# Designing an antibody against the S4 RNA-binding domain of tyrosine–tRNA ligase

How does an antibody hold a surface where greasy side chains, lysines and polar backbone groups lie side by side? Covering the first means displacing water from the others, which then need new partners. That is the problem posed by our target, the S4 RNA-binding domain of tyrosine–tRNA ligase from Onion yellows phytoplasma.

Here is the target: ILLVDALVQTKLATSKSEAREFIKDNTIKLFNQKIKSLDFAITKKNTLFDKYVLLKKGKKNNALIVF

And here is the starting antibody Fv: VH: QVQLVQSGAEVKKPGSSVKVSCKASGGSLSTLLFGWVRQAPGQGLEWVGSVLYILDRTNYARKFQGRVTITADKSSNIAYMELTSLRFEDTAVYYCARTNRDPDGKIIQNVNFALEVWGQGTTVTVSS VL: QSALTQPPSASGSPGQSVTISCTGTYNDVGGDTYYSWYQQHAGKVPKLMIFEVDERASGVPDRFSGSKSGNTASLTVSGLQAEDEADYYCSSFSISSLKSVFGGGTKLTVL

Backbone model:
């Protein structure tokens, strides 16, 4: 799944345009890793135990995706 | 509003086992974090084990590894904690507790892992 | 393996502010670690006060606040009242290791 799409599906962003702005603003983390690439794709190698990822926007907003 | 109701007090001999139950009502066991916590008389809170049912993962505190088993009967909405090879120092109140929110799918927004809902506690006394 | 260290006691007079520290061992302060604070009155079940470092649980007065600096989380109780006399526990949870820890607890006395 593309990070832009994941941000919309998790409602961390209201639109793909807003998701791209958050990525450009360096506000998006996957676990503790800041993601700066607009075309980043979340794959199994990004998951813990092939099971889940944690997305963060800023300090307070987060979502858990279970595969 | 989810509630957790635990089984009654137990008196056990050293070397035996105890199995404490925790029934969820008004919600399910399938929460983000479900925990078993104990408190010996005059002592602090101590994690026994953590369960993330939606992730199908259980983590036992090192102190209890090998002696504790946490299970659930999802059809009856009851979780269990079994502690074996009981010692006098296992005398404590055992709590089940969980996060307040039931996940509604594979995408969970605004996750937190704080134990907002607590059972009433089960006193386990290990006495010869 | 992480241990959370709290002072065993703290005290203050009514109206004062008291801060209770909770210090982790080496480097468990990554972005995937969740801190919370619990209040326990004598003979009662614990009550969640603060989650995610500084978020108040429902019904918790705003005189309770949380913060974090480095590997130390802090609970501050301002405008101290007699009913705040209780034991306070910090807790951490790591989503990456799935490990949970409680601090040793702090007995808060209102003078």
């Amino acid at each position: 799944i593309l990070l832009v799409d994941a941000l919309v599906q998790t409602k961390l962003a209201t639109s793909k345009s807003e998701a791209r702005e958050f990525i450009k603003d360096n506000t998006i983390k996957l676990f503790n890793q800041k993601i700066k690439s607009l075309d980043f794709a979340i794959t199994k190698k990004n998951t813990l135990f092939d099971k889940y990822v944690l997305l963060k926007k800023g300090k307070k907003n987060n979502a858990l995706i279970v595969f | 509003q989810v509630q957790l109701v635990q089984s009654g007090a137990e008196v056990k001999k050293p070397g035996s086992s105890v199995k404490v139950s925790c029934k969820a009502s008004g919600g399910s066991l399938s929460t983000l974090l479900f925990g078993w916590v104990r408190q010996a008389p005059g002592q602090g809170l101590e994690w026994v084990g953590s369960v993330l049912y939606i992730l199908d993962r259980t983590n036992y505190a090192r102190k209890f590894q090998g002696r504790v088993t946490i299970t659930a009967d999802k059809s009856s909405n009851i979780a269990y904690m079994e502690l074996t090879s009981l010692r006098f120092e296992d005398t404590a109140v055992y709590y089940c507790a969980r996060t307040n929110r039931d996940p509604d799918g594979k995408i969970i927004q605004n996750v937190n892992f704080a134990l907002e809902v607590w059972g009433q506690g089960t006193t386990v006394t290990v006495s010869s | 393996q992480s241990a959370l260290t709290q002072p065993p006691s703290a005290s203050g007079s009514p109206g004062q502010s008291v801060t209770i520290s909770c210090t982790g061992t080496y480097n468990d302060v990554g972005g995937d670690t969740y801190y919370s604070w619990y209040q326990q009155h004598a003979g009662k079940v614990p009550k969640l006060m603060i989650f995610e470092v500084d978020e108040r649980a429902s019904g918790v007065p705003d005189r309770f606040s949380g913060s974090k600096s480095g590997n130390t989380a802090s609970l501050t109780v301002s405008g101290l009242q007699a009913e705040d006399e209780a034991d306070y526990y910090c807790s951490s949870f790591s989503i990456s290791s799935l490990k949970s820890v409680f601090g040793g607890g702090t007995k808060l006395t209102v003078l």

Every structure and binding outcome we discuss comes from a predictive model, and none is measured. Numbering runs sequentially along each chain, without an antibody numbering scheme. Each variant is built on, and compared with, the best design so far, which we call the reference.

1. If we made heavy-chain Ile54Val and Arg57Ile with light-chain Ile95Leu and Ser96Gln, binding would probably improve. Heavy-chain Val54 settles against target Val66, and Ile57 keeps target Phe49 while adding Lys51. Light-chain Leu95 keeps target Tyr52 and adds Leu54, while Gln96 rests on target Leu48. Broader packing plausibly helps, though we cannot credit any one mutation. All four enter the reference.

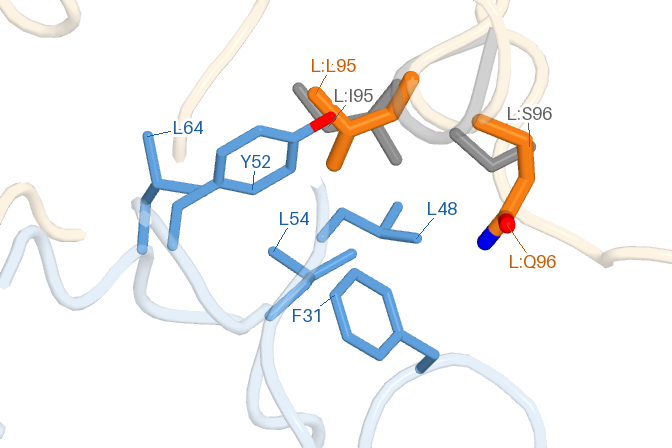
Light-chain Ile95Leu and Ser96Gln, with old side chains gray, new ones orange, and target residues, including Leu48, Tyr52 and Leu54, blue. Dashes in these pictures mark polar contacts in a single prediction; some don't hold up in repeat predictions, and the text doesn't count them.

2. Once heavy-chain Gln109Leu and light-chain Glu52Asp are made, the predicted interaction is severely undermined. Gln109, in CDR-H3, hydrogen-bonds to the backbone of target Thr10; leucine can only lean against that residue. The shorter light-chain Asp52 also loses a glancing contact with target Lys60. The missing hydrogen bond seems the likelier cost.

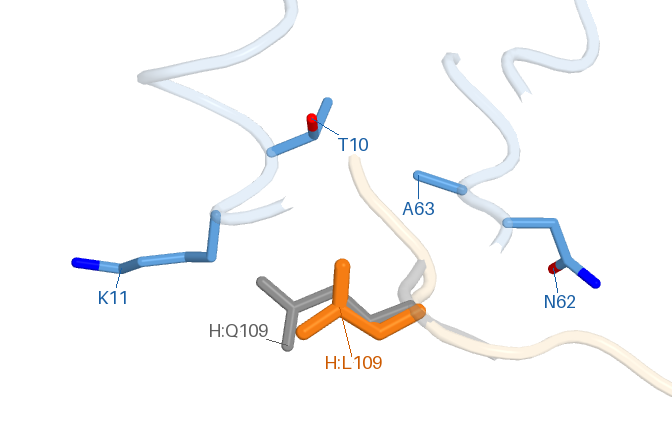
Heavy-chain Gln109Leu beside target Thr10 and Lys11.

3. In silico, heavy-chain Gln109Asn with light-chain Gly31Tyr should raise affinity. Asparagine retains an amide and the bond to target Thr10, while letting go of Lys11. In CDR-L1, the backbone hydrogen bond from position 31 switches from target Lys56 to Asn32. These contacts do not clearly explain the gain, but both mutations carry forward.

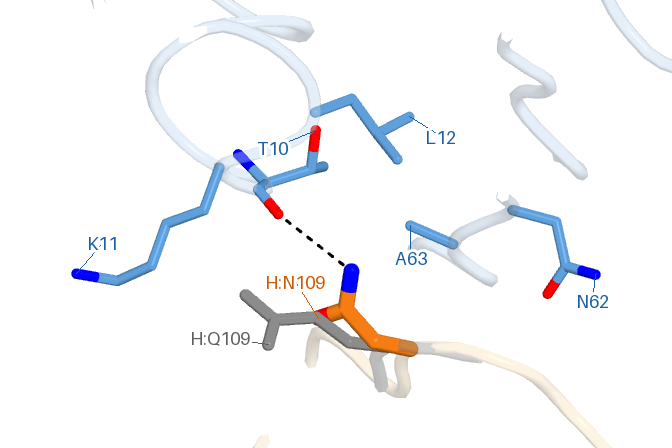
Heavy-chain Gln109Asn beside target Thr10, Lys11 and Leu12.

4. Applied to the reference, heavy-chain Leu55Val and light-chain Leu95Pro are predicted to strongly disfavor binding. Val55, in CDR-H2, still reaches target Lys51, Tyr52 and Val66. Pro95, in CDR-L3, keeps its backbone bond but stops packing against target Phe31 and Tyr52. Proline's compact ring may leave these aromatics poorly covered.

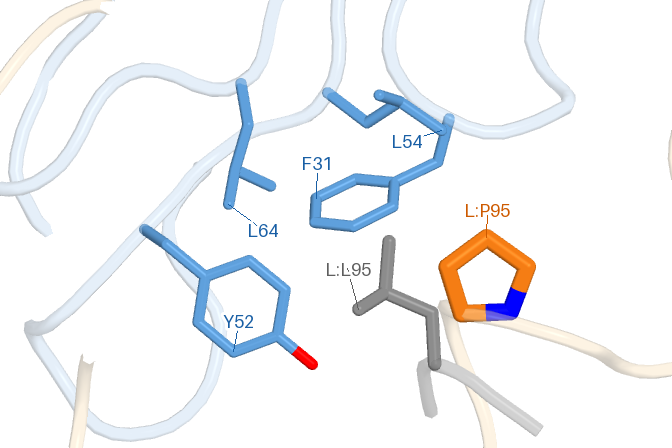
Light-chain Leu95Pro with target Phe31, Tyr52 and Leu54.

5. The computed verdict on heavy-chain Ile108Glu with light-chain Tyr31Arg is much worse binding. Both positions keep their backbone hydrogen bonds, but Glu108 gives up isoleucine's packing against target Leu64. A carboxylate is costly to dehydrate beside a leucine, so backbone pairing alone is probably insufficient here.

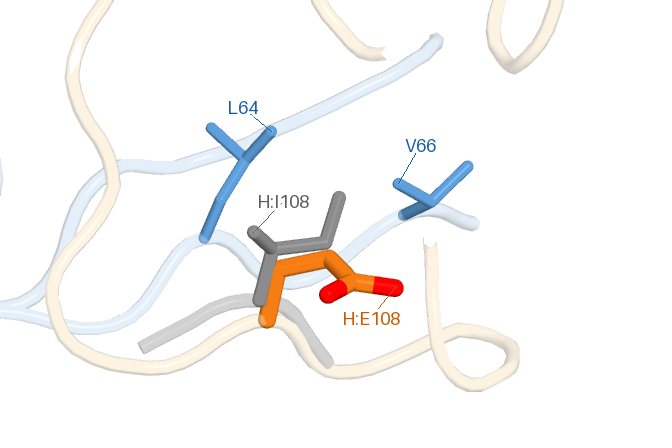
Heavy-chain Ile108Glu near target Leu64 and Val66.

6. We evaluate heavy-chain Asn109Ile with light-chain Asp32His, and the prediction is strongly unfavorable. Ile109 touches target Thr10 and Lys11 but cannot supply the side-chain hydrogen bond. His32 lies against target Phe31 and Asn32, surrendering aspartate's salt bridge to Lys56, hydrogen bond to Asn32 and contact with Leu54. New packing apparently fails to repay the polar losses.

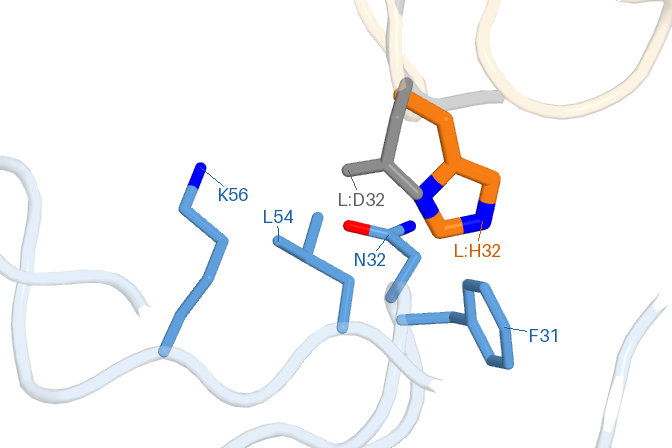
Light-chain Asp32His among target Phe31, Asn32, Leu54 and Lys56.

7. If we made heavy-chain Asn110Ala and light-chain Tyr34Glu, binding would probably be badly compromised. Ala110 preserves the backbone bonds to target Asn62. Glu34 loses tyrosine's faint contact with target Leu54, and nearby light-chain Asp32 loses both that leucine and its salt bridge to target Lys56. A second negative charge may disturb this loop.

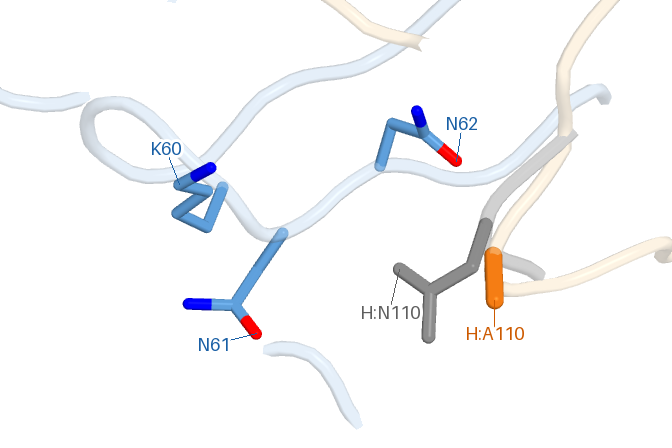
Heavy-chain Asn110Ala beside target Lys60, Asn61 and Asn62.

8. Once heavy-chain Leu55Ser and light-chain Tyr34Ile are made, the modelled interaction is greatly weakened. Ser55 touches target Lys51 but loses the backbone bond to it, along with leucine's packing against Tyr52 and Val66. Serine is probably too small and polar for that patch. Light-chain Ile34 and Asp32 also lose touch with target Leu54.

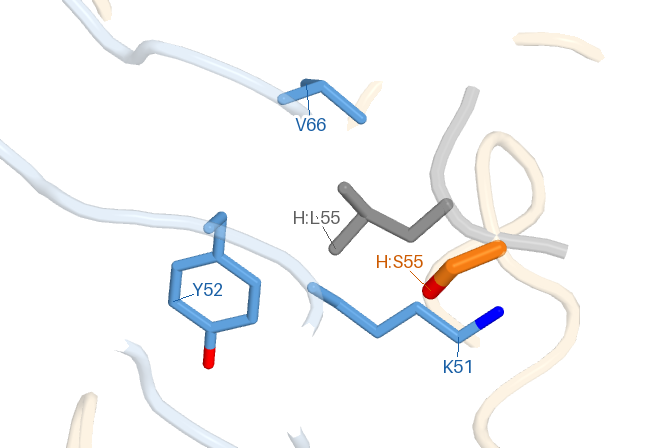
Heavy-chain Leu55Ser with target Lys51, Tyr52 and Val66.

9. In silico, heavy-chain Leu55Pro and Asn110Gln with light-chain Tyr31Phe and Leu98Tyr should lower affinity sharply. Gln110 gains a hydrogen bond to target Asn61, and light-chain Phe31 meets target Phe31 and Asn32. But Pro55 only grazes the target, Tyr98 leaves target Phe49, and light-chain Asp32 loses its salt bridge. Those losses presumably dominate.

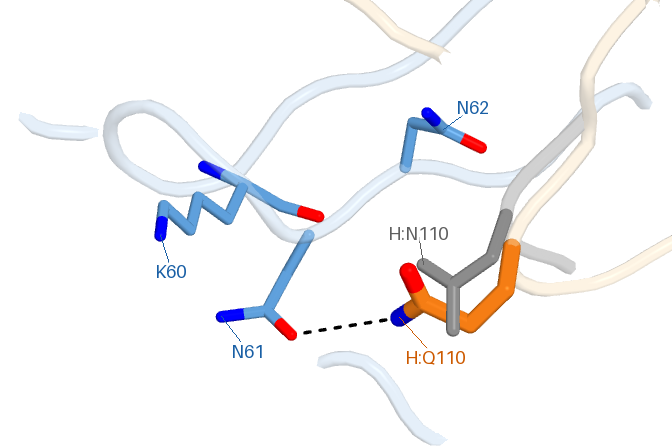
Heavy-chain Asn110Gln near target Lys60, Asn61 and Asn62.

10. Applied to the reference, heavy-chain Thr99Asp and light-chain Thr33Ile are expected to favor binding. Neither position holds a steady contact with the target before or after, so contacts offer no explanation. An indirect effect on the shapes of CDR-H3 and CDR-L1 is possible. We keep both.

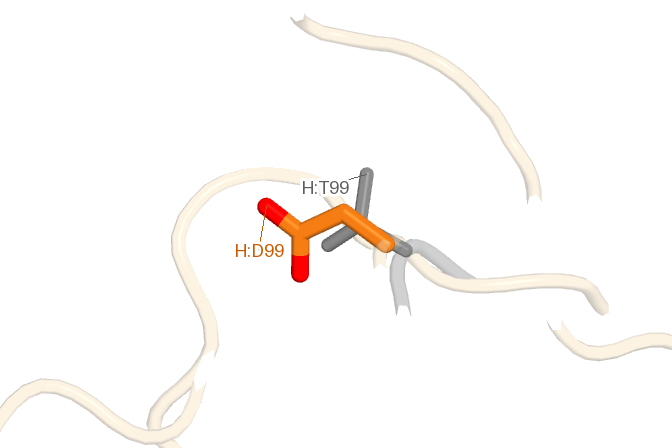
Heavy-chain Thr99Asp, with no target residue near enough to draw.

11. For heavy-chain Leu55Tyr with light-chain Leu98Val, the predicted verdict is greatly worsened binding. Tyr55 keeps leucine's partners and adds target Leu64, but neighboring heavy-chain Asp56 loses its backbone bond to target Lys51. The shorter Val98 retains target Phe49 and loses Tyr52. We may have too much bulk at one position and too little reach at the other.

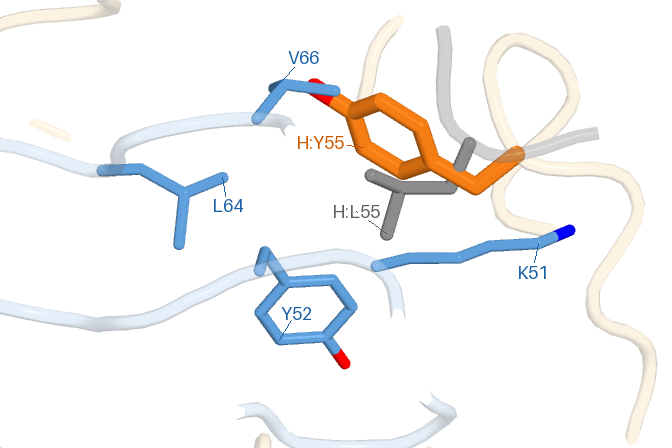
Heavy-chain Leu55Tyr among target Lys51, Tyr52, Leu64 and Val66.

12. We assess heavy-chain Leu55Gln and Asn110Thr, and the computed call is very unfavorable. Thr110 maintains the backbone bonds to target Asn62, whereas Gln55 has no lasting target contact. Heavy-chain Asp56 and Ile57 also release target Lys51, suggesting that a polar residue at 55 loosens this stretch of CDR-H2.

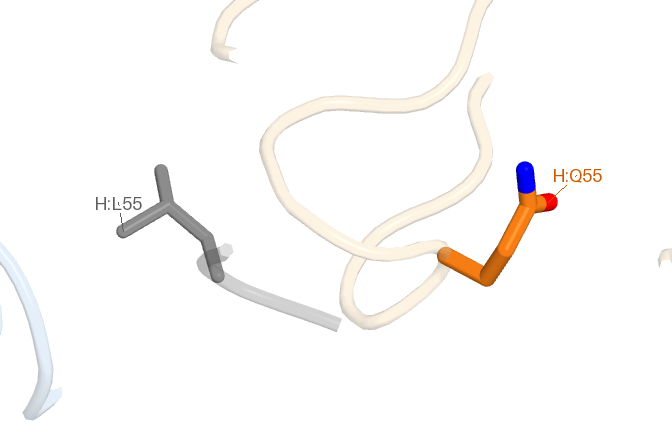
Heavy-chain Leu55Gln, with the old binder overlaid on the new pose and no target residue near enough to draw.

13. If we made heavy-chain Leu55His and light-chain Leu95Phe, binding would probably suffer greatly. His55 still packs, but both it and heavy-chain Asp56 lose their backbone bonds to target Lys51. Phe95 gains target Leu48 and Leu64 while losing Leu54 and the backbone bond to Tyr52. The rings may win contacts by displacing the backbone.

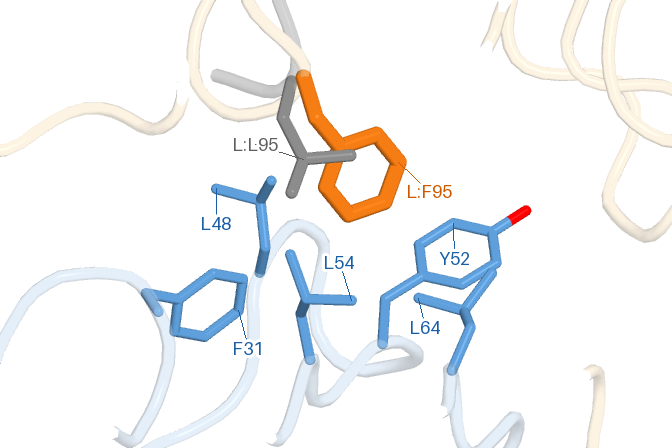
Light-chain Leu95Phe among target Phe31, Leu48, Tyr52, Leu54 and Leu64.

14. Once heavy-chain Lys106Trp and Ile107Leu are made, the predicted interaction is far weaker. Trp106 keeps its backbone pairing with target Val66, but its packing moves to Gln9 and Ile65. Leu107 keeps target Thr10 and trades Gln9 for Ile65. Uncovering target Val66 may hurt, as may losing isoleucine's preference for an extended strand.

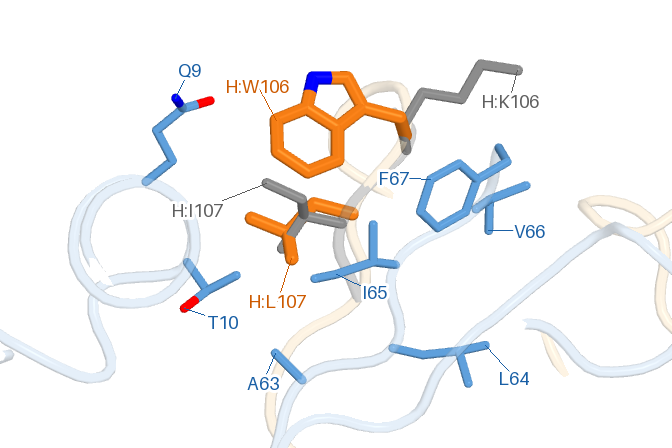
Heavy-chain Lys106Trp and Ile107Leu with target Gln9, Thr10, Ile65 and Val66.

15. In silico, heavy-chain Asn110Thr with light-chain Leu98Ile should lower affinity substantially. Thr110 again preserves its backbone bonds. Ile98 loses target Tyr52, and light-chain Tyr31 and Leu95 both come away from target Phe31. Branching nearer the backbone at 98 may upset this cluster, although threonine could contribute too.

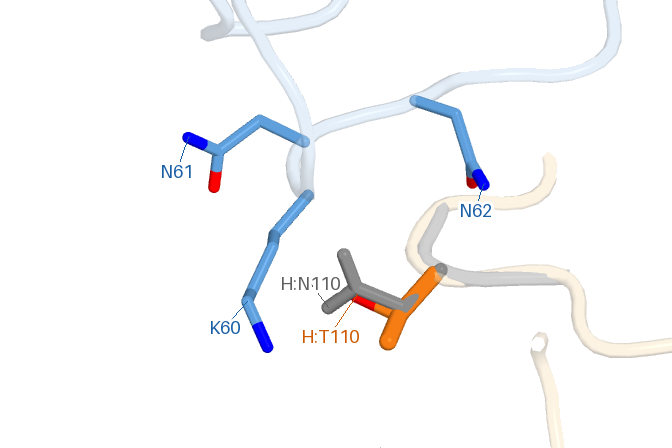
Heavy-chain Asn110Thr beside target Lys60, Asn61 and Asn62.

16. Applied to the reference, light-chain Tyr31Phe and Leu98Tyr are predicted to disfavor binding. In this reference Tyr31 rests against target Phe31 and Leu48; phenylalanine exchanges that packing for a backbone bond to target Asn32. Tyr98 keeps its partners and adds a hydrogen bond to target Tyr52, but CDR-H2 loses contacts with target Phe49 and Lys51. The new bonds seem insufficient compensation.

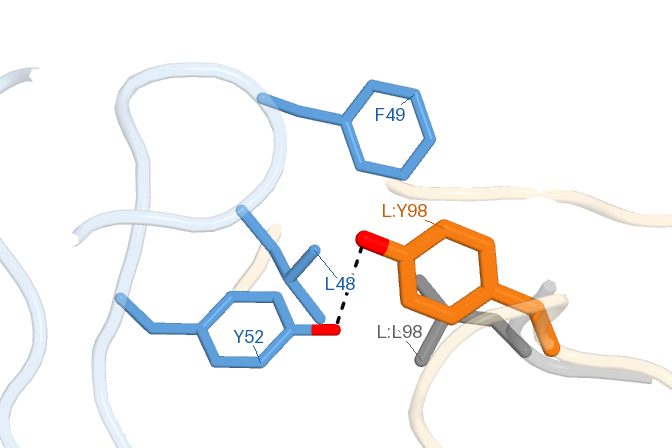
Light-chain Leu98Tyr with target Leu48, Phe49 and Tyr52.

17. For heavy-chain Gly105Ser and Val111Pro, the modelled verdict is improved binding. Position 105 stays without a steady target contact. Pro111 trades valine's backbone bond to target Asn62 for packing against target Leu54, while heavy-chain Asn110 now uses its side chain for one of its bonds to Asn62. Both mutations restrict backbone freedom and may steady CDR-H3. Both join the reference.

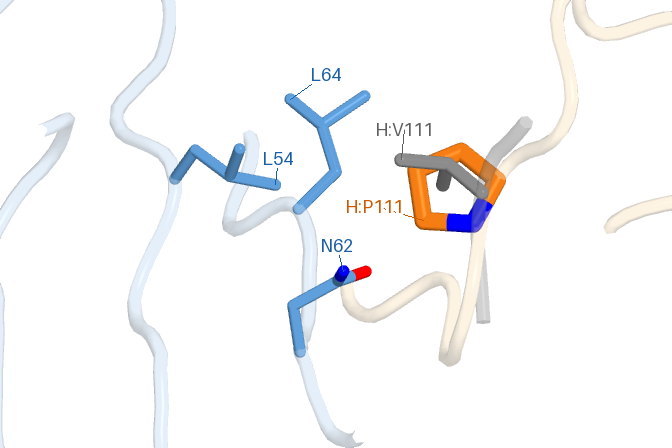
Heavy-chain Val111Pro near target Leu54, Asn62 and Leu64.

18. We evaluate heavy-chain Leu55Phe with light-chain Leu98Val, and the prediction is highly unfavorable. Phe55 extends to target Leu64, but heavy-chain Ile57 loses target Lys51 and heavy-chain Pro111 loses target Leu54. Val98 again falls short of target Tyr52. As in variant 11, extra aromatic contact apparently cannot offset losses elsewhere.

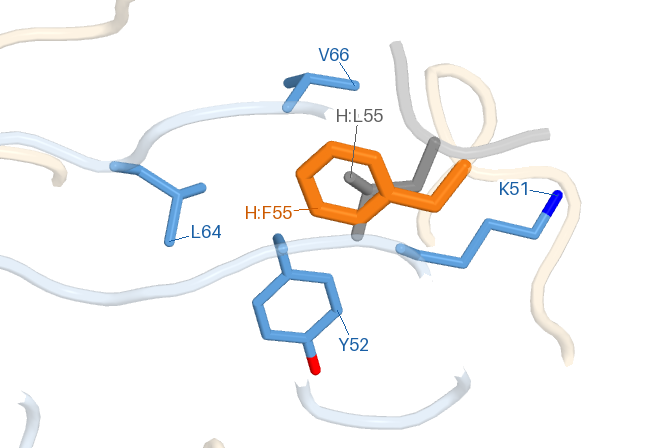
Heavy-chain Leu55Phe among target Lys51, Tyr52, Leu64 and Val66.

The best design is therefore variant 17, which also carries the mutations of variants 1, 3 and 10. It is predicted to bind far better than the start, with a confidently modelled interface.

Its sequence is: VH: QVQLVQSGAEVKKPGSSVKVSCKASGGSLSTLLFGWVRQAPGQGLEWVGSVLYVLDITNYARKFQGRVTITADKSSNIAYMELTSLRFEDTAVYYCARDNRDPDSKIINNPNFALEVWGQGTTVTVSS VL: QSALTQPPSASGSPGQSVTISCTGTYNDVGYDIYYSWYQQHAGKVPKLMIFEVDERASGVPDRFSGSKSGNTASLTVSGLQAEDEADYYCSSFSLQSLKSVFGGGTKLTVL

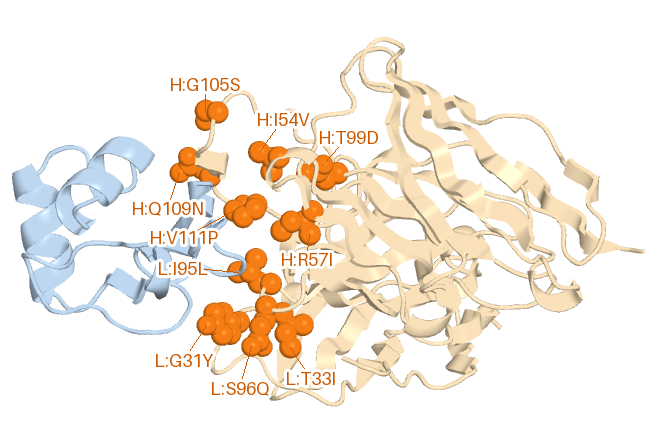
The final complex, with target pale blue, binder pale orange, and side chains that differ from the start as orange spheres.

So what does this target want? Mutations always came in combination, so preferences at single positions remain inferences. The predictions favor a CDR-H3 that pairs like a strand, with the backbones of heavy-chain Lys106, Ile108 and Asn110 bonded to target Val66, Leu64 and Asn62. Along it, they favor isoleucines at 107 and 108, an amide at 109 for the backbone of target Thr10, asparagine at 110 and proline at 111.

Around target Tyr52, they favor medium-sized aliphatic side chains: leucines at heavy-chain 55 and light-chain 95 and 98, supported by heavy-chain Ile57 against target Phe49. Light-chain Tyr31 covers target Phe31 and Leu48. Acids answer the lysines, with light-chain Asp32 meeting target Lys56, and light-chain Asp54 and Glu55, never varied, meeting target Lys60.

The predictions argue against shortening those three leucines or making them polar or aromatic, against charge at heavy-chain 108 or a greasy side chain at 109, and against trading the salt bridge to target Lys56 for extra packing.